Researcher: The target is a DUF4065 domain-containing protein from Collinsella: MNALSVANYIVNNWSDTIEITNLKLNKLVYYSYVESLRKLGRPLFDDAIEAWQYGPVEPAVYQAFSSYGRNRIQVTNGPEKLDAASKQIVHSVMEKLGNLSAFDLVTLSHKPGGAWASVYSPEKDNTITPKAILASADGIDDGKLVTIGQAVQSTIASMPNALRLLENS

The starting nanobody, numbered sequentially along its chain, is: EVQLLESGGGEVQPGGSLRLSCAASGFTFSSYLMSWYRQAPGKQREWVSHIHGDGTTGYAESVKGRFTISRDNAKNTLYLQMSSLRAEDTAVYYCARIDKGDIGGIHVWGQGTLVTVKP

Computed backbone of the complex, before any changes:
């Protein structure tokens, strides 16, 4: 089972009811990986997750869906086979985080004390290791805090560059 | 002025081999994640393989063990060595520069080179 199978599973089970972009998909794959580490005590897949400018990214997932650009991803015929425990992890993640916007998820992934923040360098694509994740505050229960912050805030203060990039054509 | 020019496509028998090349210009080649994609008739473009500037690689499951991506940073050239080719490998193959700063995954693409594996 690889990261792309997790991504295909998410797309094929939720893309009809939730707008899923490449940016959002990569965050959902990341938080599925985090939840597997915390609840199952094992990596969801062996592919490496890297810290990029806009949060955690699995490079194969990012590239597999890059043809959509910023648009909604359609269903795919790619391999999506997951075991029962991994499916339950993904369903838990989608229940808690699936309705957050891509920018809410980026904001969540950038939080102080999170794994991305502990390894990110603009000069290198550092791996976000299981050790870094488990030492961090990352988890799916933080989605509630991002949702509250979104309702109160008029701007995404933790992501000013991301907002400018999206609004500049 | 960024340019990617693929070459090396052609017709081959099943089980045969081809080597694709991509000449890059207009940017600092060694700093970018580079990739091969392919598009078969009537299908979406799919990722095949990538290579980081430091030489770290990744492969789609369908090509793992048969294809080898490499780069020569001194020559600004990306390669794809394809072996054990099958009919389902028939596609236009594209070189791509991956723009990690774009939230949507916009890449710079080459024009493509056609690989045909005869039935």
């Amino acid at each position: 089972m690889n990261a792309l199978s997790v991504a295909n599973y998410i797309v094929n089970n939720w893309s009809d009811t939730i707008e899923i972009t490449n940016l959002k998909l990569n965050k959902l794959v990341y938080y599925s990986y985090v939840e597997s580490l915390r609840k199952l005590g094992r990596p969801l897949f062996d592919d490496a997750i890297e810290a990029w400018q806009y949060g955690p990214v699995e490079p194969a997932v990012y590239q597999a869906f890059s043809s959509y650009g910023r648009n909604r991803i359609q269903v795919t015929n790619g391999p999506e086979k997951l075991d029962a425990a991994s499916k339950q992890i993904v369903h838990s993640v989608m229940e808690k985080l699936g309705n957050l916007s891509a920018f809410d998820l980026v904001t969540l992934s950038h939080k102080p004390g999170g794994a991305w923040a502990s390894v990110y360098s603009p000069e290198k694509d550092n791996t976000i290791t299981p050790k870094a994740i488990l030492a961090s505050a990352d988890g799916i229960d933080d989605g509630k805090l991002v949702t509250i912050g979104q309702a109160v805030q008029s701007t995404i203060a933790s992501m000013p560059n991301a907002l400018r990039l999206l609004e500049n054509s | 002025e960024v340019q990617l020019l693929e070459s090396g496509g052609g017709e081959v028998q099943p089980g045969g081999s081809l080597r694709l090349s991509c000449a890059a210009s207009g940017f600092t080649f060694s700093s970018y994640l580079m990739s091969w994609y392919r598009q078969a008739p009537g299908k979406q473009r799919e990722w095949v393989s990538h290579i980081h500037g430091d030489g770290t690689t990744g492969y789609a499951e369908s090509v793992k063990g048969r294809f080898t991506i490499s780069r020569d940073n001194a020559k600004n050239t990306l390669y794809l060595q394809m072996s054990s080719l099958r009919a389902e490998d028939t596609a236009v193959y594209y070189c791509a520069r991956i723009d990690k700063g774009d939230i949507g995954g916009i890449h710079v693409w080459g024009q493509g080179t056609l690989v045909t594996v005869k039935p």

Modeller: All structures and binding effects here are computed predictions, with no experimental measurement behind them.

Researcher: What does L33S+S35L+G105Q do to the nanobody?

Modeller: Computed binding goes down sharply. In the starting binder's CDR1, Leu33 rests against target Trp52 and Ser35 hydrogen-bonds to target Gln63, while the Gly105 backbone in CDR3 bonds to target Tyr62. The mutant has no reliable placement on the target, and no single swap can be blamed. The start remains the working design.

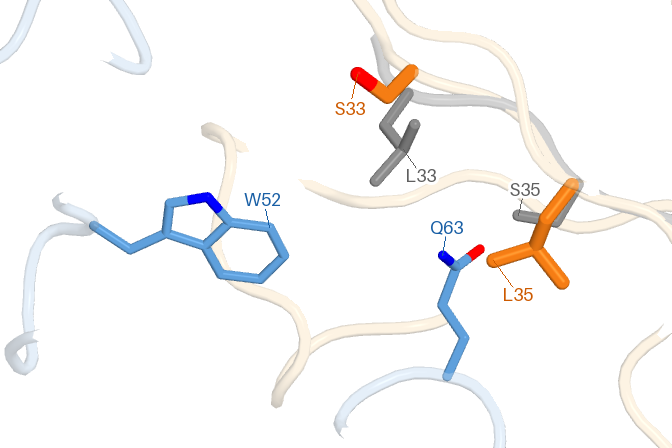
L33S+S35L is overlaid on the earlier pose, with old side chains gray, new ones orange, and target Trp52 and Gln63 blue. Here and below, any dashes link polar atoms that lie close in one sampled model; the description keeps to bonds found in a majority of the models.

Researcher: And S35L+H50Y?

Modeller: That pair is predicted to be very harmful. Binder His50, in CDR2, lies against target Pro59 and Gln63 and, like binder Ser35, hydrogen-bonds to that glutamine. Larger side chains might crowd this spot, but there is no trustworthy complex to check that against.

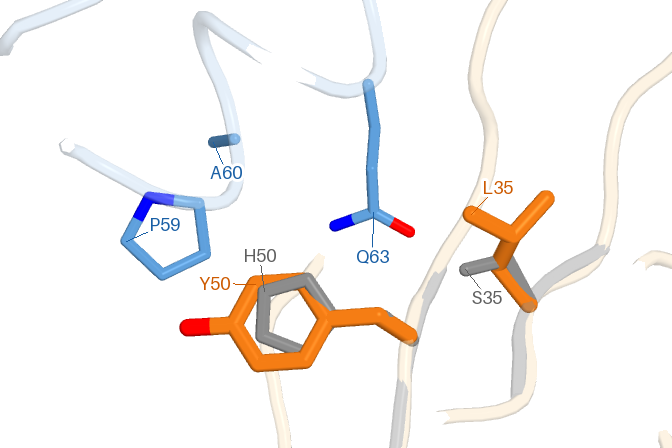
S35L+H50Y is overlaid on the earlier pose near target Pro59, Ala60 and Gln63.

Researcher: What about T56R, in CDR2?

Modeller: Computed binding goes up greatly. Binder Thr56 makes no lasting contact, whereas arginine hydrogen-bonds to the backbone of target Lys124 and Asp125. Its length probably lets it reach a loop that threonine cannot. CDR3 contacts shift too: binder Asp102 loses its salt bridge to target Arg70, and binder Ile103 gains a backbone bond to that residue. This becomes the working design.

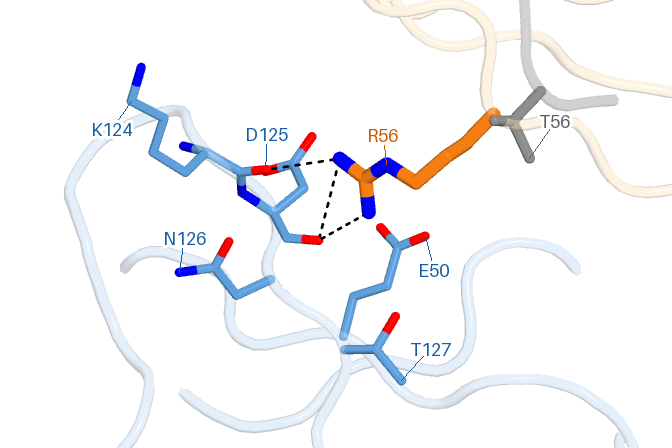
T56R is shown with target Glu50, Lys124, Asp125 and Thr127.

Researcher: How does H50F+D99L+G101N fare on top of that?

Modeller: It is predicted to be beneficial, and all three swaps are carried forward. Binder Phe50 gives up histidine's hydrogen bond to target Gln63 and lays its ring against that residue and Pro59. In CDR3, Leu99 keeps the backbone bond to target Tyr62, and Asn101 bonds to that tyrosine in place of the glycine backbone. This mutant alone cannot apportion the credit.

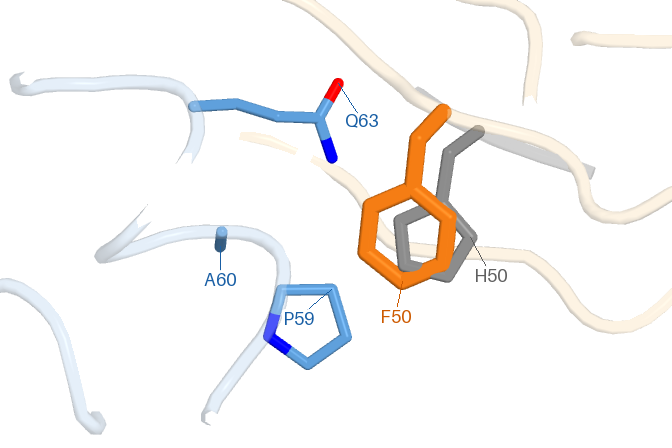
H50F is shown with target Pro59, Ala60 and Gln63.

Researcher: What if only position 50 reverts, with F50H?

Modeller: The reversal is computed to be strongly unfavorable. Histidine still touches target Pro59 and Gln63 and regains the hydrogen bond, although binder Arg56 loses its bond to target Lys124. This isolates the value of Phe50. A nonpolar ring may suit this helix surface better, since a hydrogen bond does not always repay the cost of taking a polar group out of water.

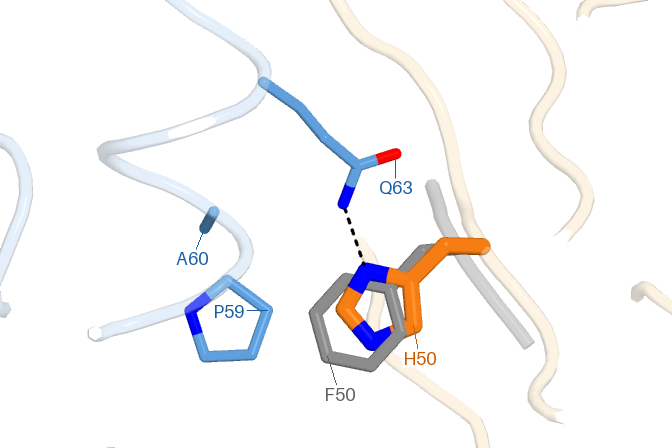
F50H appears beside target Pro59, Ala60 and Gln63.

Researcher: What happens with K100G, in CDR3?

Modeller: It is predicted to impair binding severely. Binder Lys100 lies along target Trp52 and forms a salt bridge with target Asp125, a good match for a hydrocarbon stem with a charged tip. Glycine offers neither and may also loosen the loop. No dependable bound arrangement emerges.

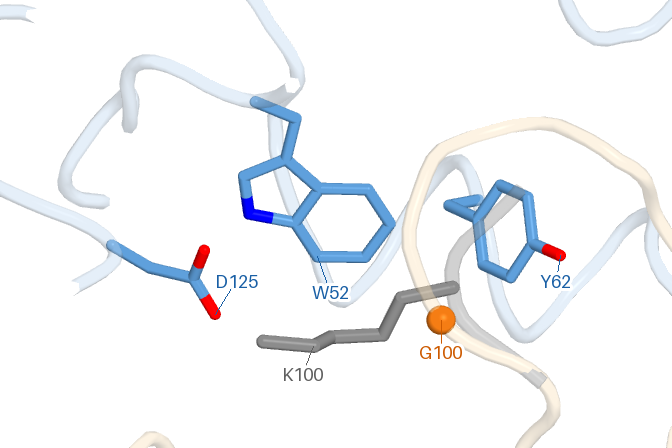
K100G is shown with target Trp52, Tyr62 and Asp125.

Researcher: And I98L+H107N, in the same loop?

Modeller: Computed binding goes down. Leu98 keeps isoleucine's contact with target Gln63 and adds target Trp52 and Tyr62, but binder Leu33 loses Trp52. Binder His107 sits against target Ser66 and hydrogen-bonds to it, while the smaller asparagine only grazes it. Those losses may outweigh leucine's added contacts.

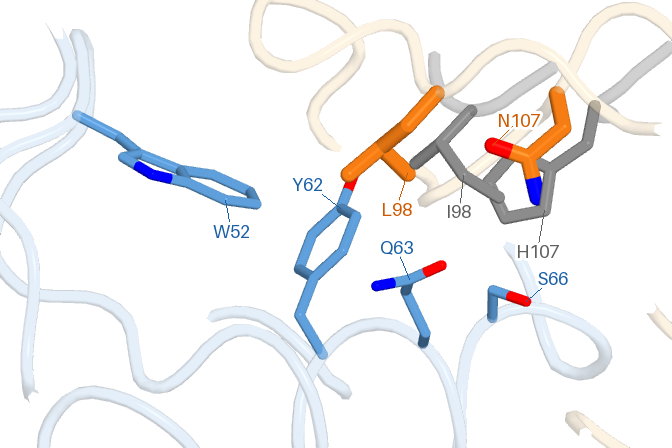
I98L+H107N is shown with target Trp52, Tyr62, Gln63 and Ser66.

Researcher: How does R56S compare with the working design?

Modeller: It is predicted to be highly deleterious. Binder Arg56 here forms a salt bridge with target Glu50 as well as its bonds to the target backbone at Lys124 and Asp125. Serine holds none of these, which supports the idea that the position needs reach and positive charge.

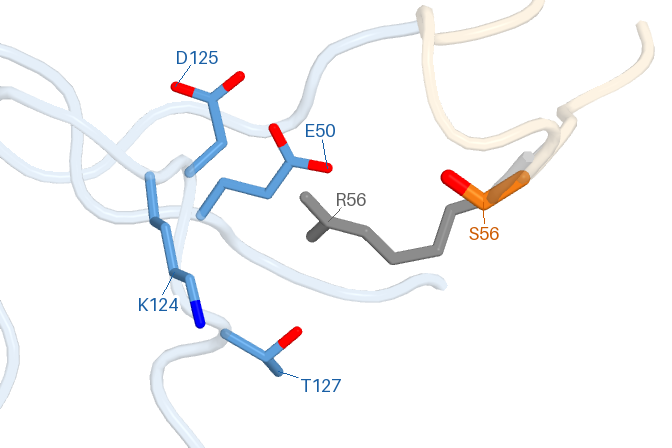
R56S appears with target Glu50, Lys124, Asp125 and Thr127.

Researcher: What about F50H+N101P+I103P?

Modeller: Computed binding goes down steeply. Binder Pro101 loses asparagine's hydrogen bond to target Tyr62, although Pro103 settles against target Leu23, Arg70 and Leu166, where isoleucine made only light contacts. F50H alone is already very unfavorable in the predictions, so the prolines' share is unclear.

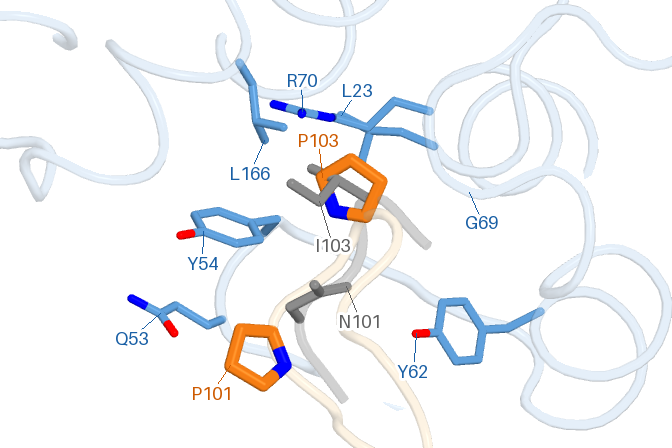
N101P+I103P is shown with target Leu23, Tyr54, Tyr62, Arg70 and Leu166.

Researcher: And H52N+R56N+I103T?

Modeller: This mutant is predicted to be harmful. In CDR2, Asn52 preserves histidine's hydrogen bond to target Glu50, and in CDR3, Thr103 skims the target much as isoleucine does. Binder Asn56, however, loses arginine's salt bridge and backbone bonds. That is the likeliest cause, though the drop is smaller than with R56S and the contacts do not say why.

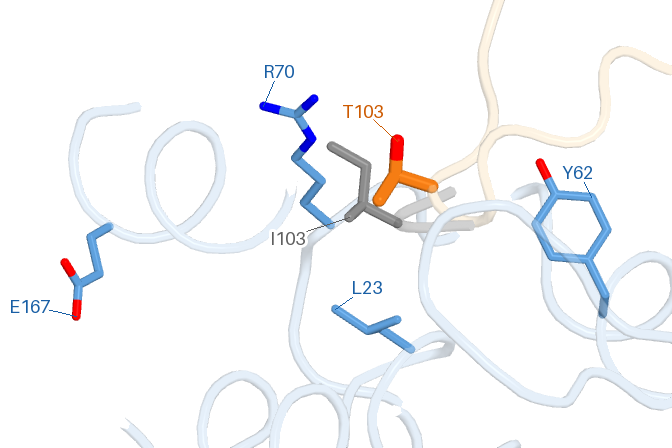
I103T is shown with target Leu23, Tyr62, Arg70 and Glu167.

Researcher: What does F50L+K100R+D102N do?

Modeller: It is computed to be very unfavorable, with no convincing fit to the target. The swaps remove the binder's aromatic ring beside target Pro59, reshape the positive group that meets target Asp125, and neutralize binder Asp102, which bonds to the target backbone at Gln53 and Tyr54. Each looks conservative, but their effects cannot be separated.

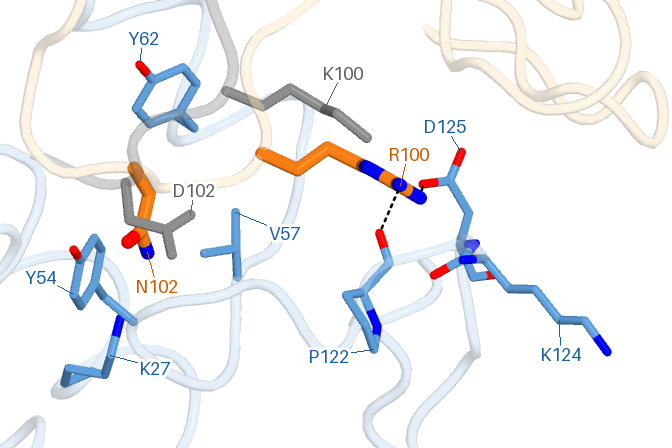
K100R+D102N appears with target Tyr54, Val57, Tyr62 and Asp125.

Researcher: How about I98P+G105S?

Modeller: The pair is predicted to impair binding greatly. Binder Ser105 sits closer against target Ser66 than glycine does, but Pro98 nearly loses isoleucine's contact with target Gln63, and neighboring Leu99 loses its backbone bond to target Tyr62. Proline's constrained backbone may distort the base of CDR3.

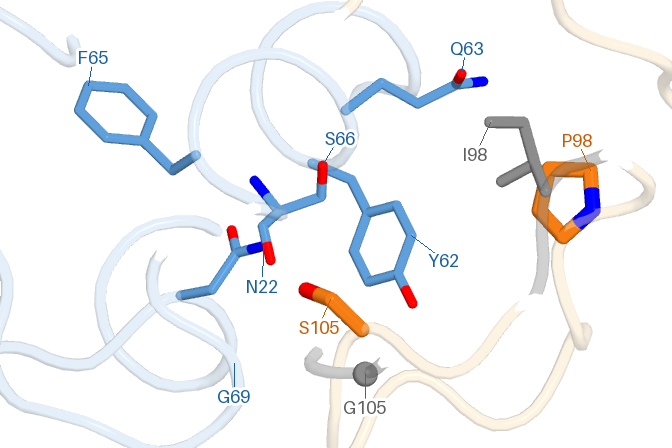
I98P+G105S is shown with target Tyr62, Gln63, Ser66 and Gly69.

Researcher: And N101W+G104R?

Modeller: The pair is predicted to improve binding greatly and becomes the working design. Where binder Asn101 offers a hydrogen bond to target Tyr62, tryptophan bonds to it through the backbone and nestles among target Asn22, Leu23, Trp52, Tyr54, Val57, Tyr62 and Leu165. Binder Arg104, like the glycine before it, only brushes the target. Filling that largely aromatic and nonpolar pocket probably explains the gain, though neither swap appears alone.

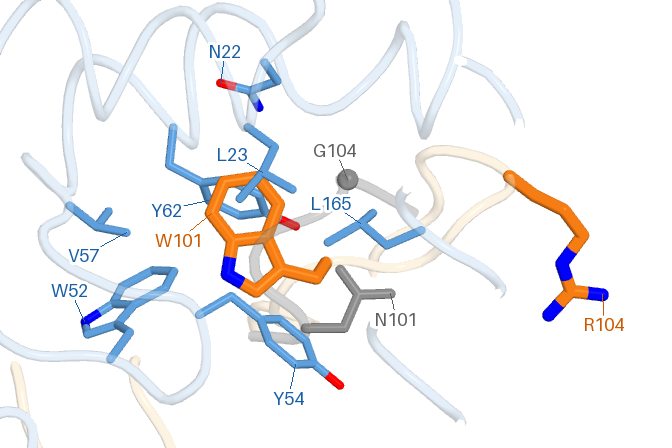
N101W+G104R is shown with target Leu23, Trp52, Tyr54, Val57, Tyr62 and Leu165.

Researcher: What comes of H52R+L99I+G105L?

Modeller: Computed binding goes far down, and the binder's placement becomes uncertain. Binder His52 bonds to target Glu50 and touches Asp125, binder Leu99 bonds through its backbone to target Tyr62, and binder Gly105 lies near target Ser66. Extra bulk or altered branching could disturb these sites, but the cause is unresolved.

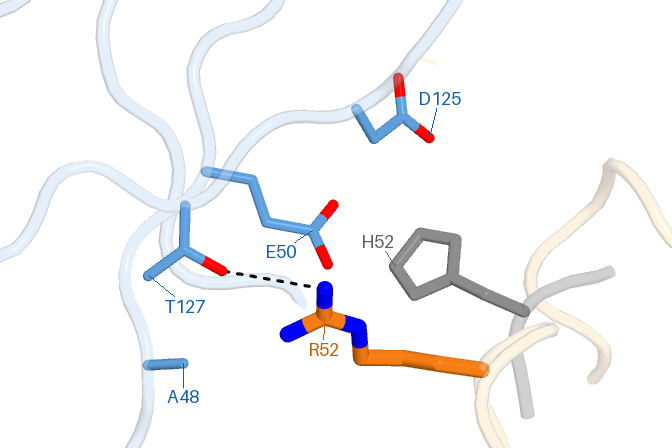
H52R appears with target Ala48, Glu50, Asp125 and Thr127.

Researcher: What about F50H+W101P?

Modeller: It is predicted to be strongly deleterious. Binder Pro101 still meets target Trp52, Tyr54 and Tyr62, but loses the rest of the pocket and the backbone bond to Tyr62, consistent with proline being small and lacking an amide hydrogen. Binder His50 touches target Pro59 and Gln63, yet given its earlier result, both swaps may contribute.

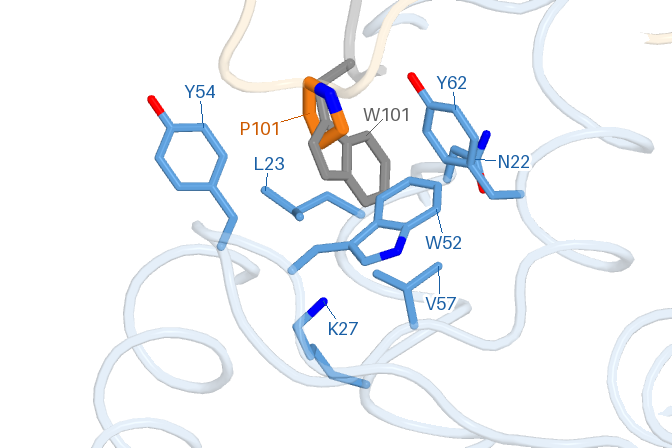
W101P is shown with target Leu23, Trp52, Tyr54, Val57 and Tyr62.

Researcher: How does I103F+H107N fare?

Modeller: That combination is computed to be unfavorable. Binder Phe103 spreads over target Gly69, Arg70 and Leu165 but loses isoleucine's backbone bond to Arg70. Binder Asn107 gives up histidine's bond to target Ser66 and its contact with Tyr62. Both mutants carrying H107N fall behind, which suggests that histidine matters without isolating it.

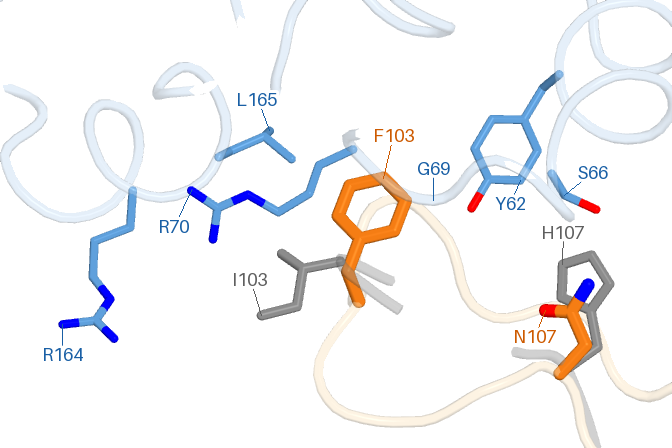
I103F+H107N is shown with target Tyr62, Ser66, Gly69, Arg70 and Leu165.

Researcher: And H52S+I98L+W101P?

Modeller: These swaps are predicted to be very harmful, leaving no credible bound model. They shorten the binder side chain at target Glu50, reshape the one at target Gln63, and take tryptophan out of its pocket. The emptied pocket is plausibly a major part of the loss.

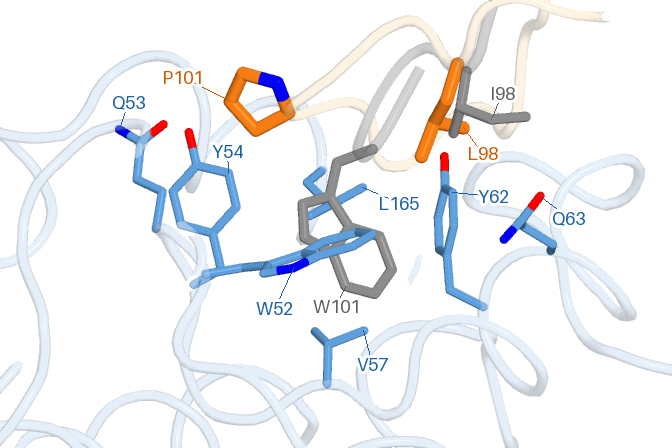
I98L+W101P is overlaid on the earlier pose near target Trp52, Tyr54, Tyr62 and Gln63.

Researcher: What does R56T+W101G do?

Modeller: Computed binding goes down heavily, and the mutant cannot be placed with confidence. It removes both the arginine that links target Glu50, Lys124, Asp125 and Thr127 and the ring that fills the pocket. Threonine and glycine are probably too small for those roles.

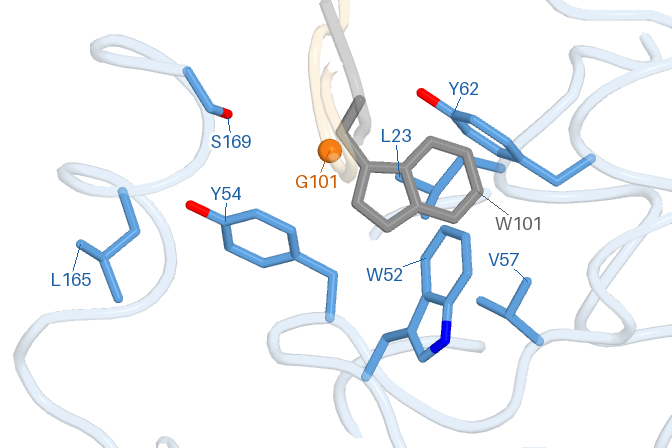
W101G appears with target Leu23, Trp52, Tyr54, Val57, Tyr62 and Leu165.

Researcher: Which design ranks highest overall?

Modeller: The working design carrying H50F+T56R+D99L+G101W+G104R relative to the start. Its predicted binding is far better, and its interface is modelled with confidence: EVQLLESGGGEVQPGGSLRLSCAASGFTFSSYLMSWYRQAPGKQREWVSFIHGDGRTGYAESVKGRFTISRDNAKNTLYLQMSSLRAEDTAVYYCARILKWDIRGIHVWGQGTLVTVKP

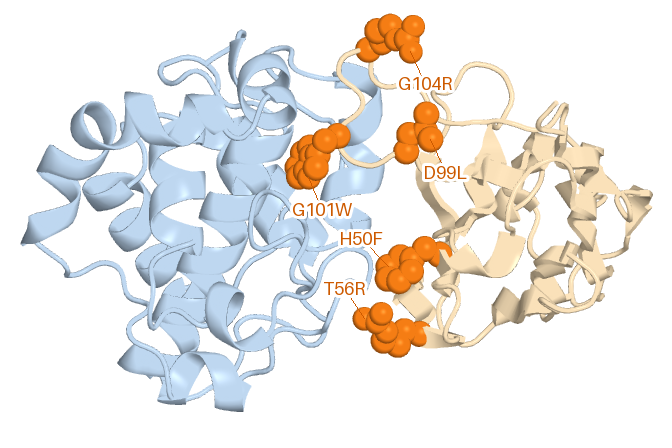
The whole final complex shows the target in pale blue, the binder in pale orange, and side chains that differ from the start as orange spheres.

Researcher: What does this target want from a binder?

Modeller: The predictions favor long, positive side chains at binder positions 56 and 100: arginine reaching target Glu50 and the backbone around Asp125, and lysine lying along target Trp52 to pair with Asp125. They also favor phenylalanine over histidine at binder position 50, against target Pro59. Single swaps support all three. Combined swaps point to a large aromatic residue, tryptophan, at binder position 101, in the pocket around target Trp52, Tyr54 and Tyr62.

With less certainty, they favor keeping the binder's surrounding contacts: nonpolar Leu33 on target Trp52, small polar Ser35 and branched Ile98 at target Gln63, His52 bonding to target Glu50, and His107 bonding to target Ser66. Framework Tyr37 and Trp47 also hold target Gln63, though neither is varied.

They disfavor shrinking binder positions 56, 100 or 101. Mutants with proline in CDR3, or larger residues at 35 or 105, also rank poorly, always alongside other swaps. Added contact alone is a poor guide, especially when it comes at the expense of CDR3's backbone bonds to target Tyr62 and Arg70.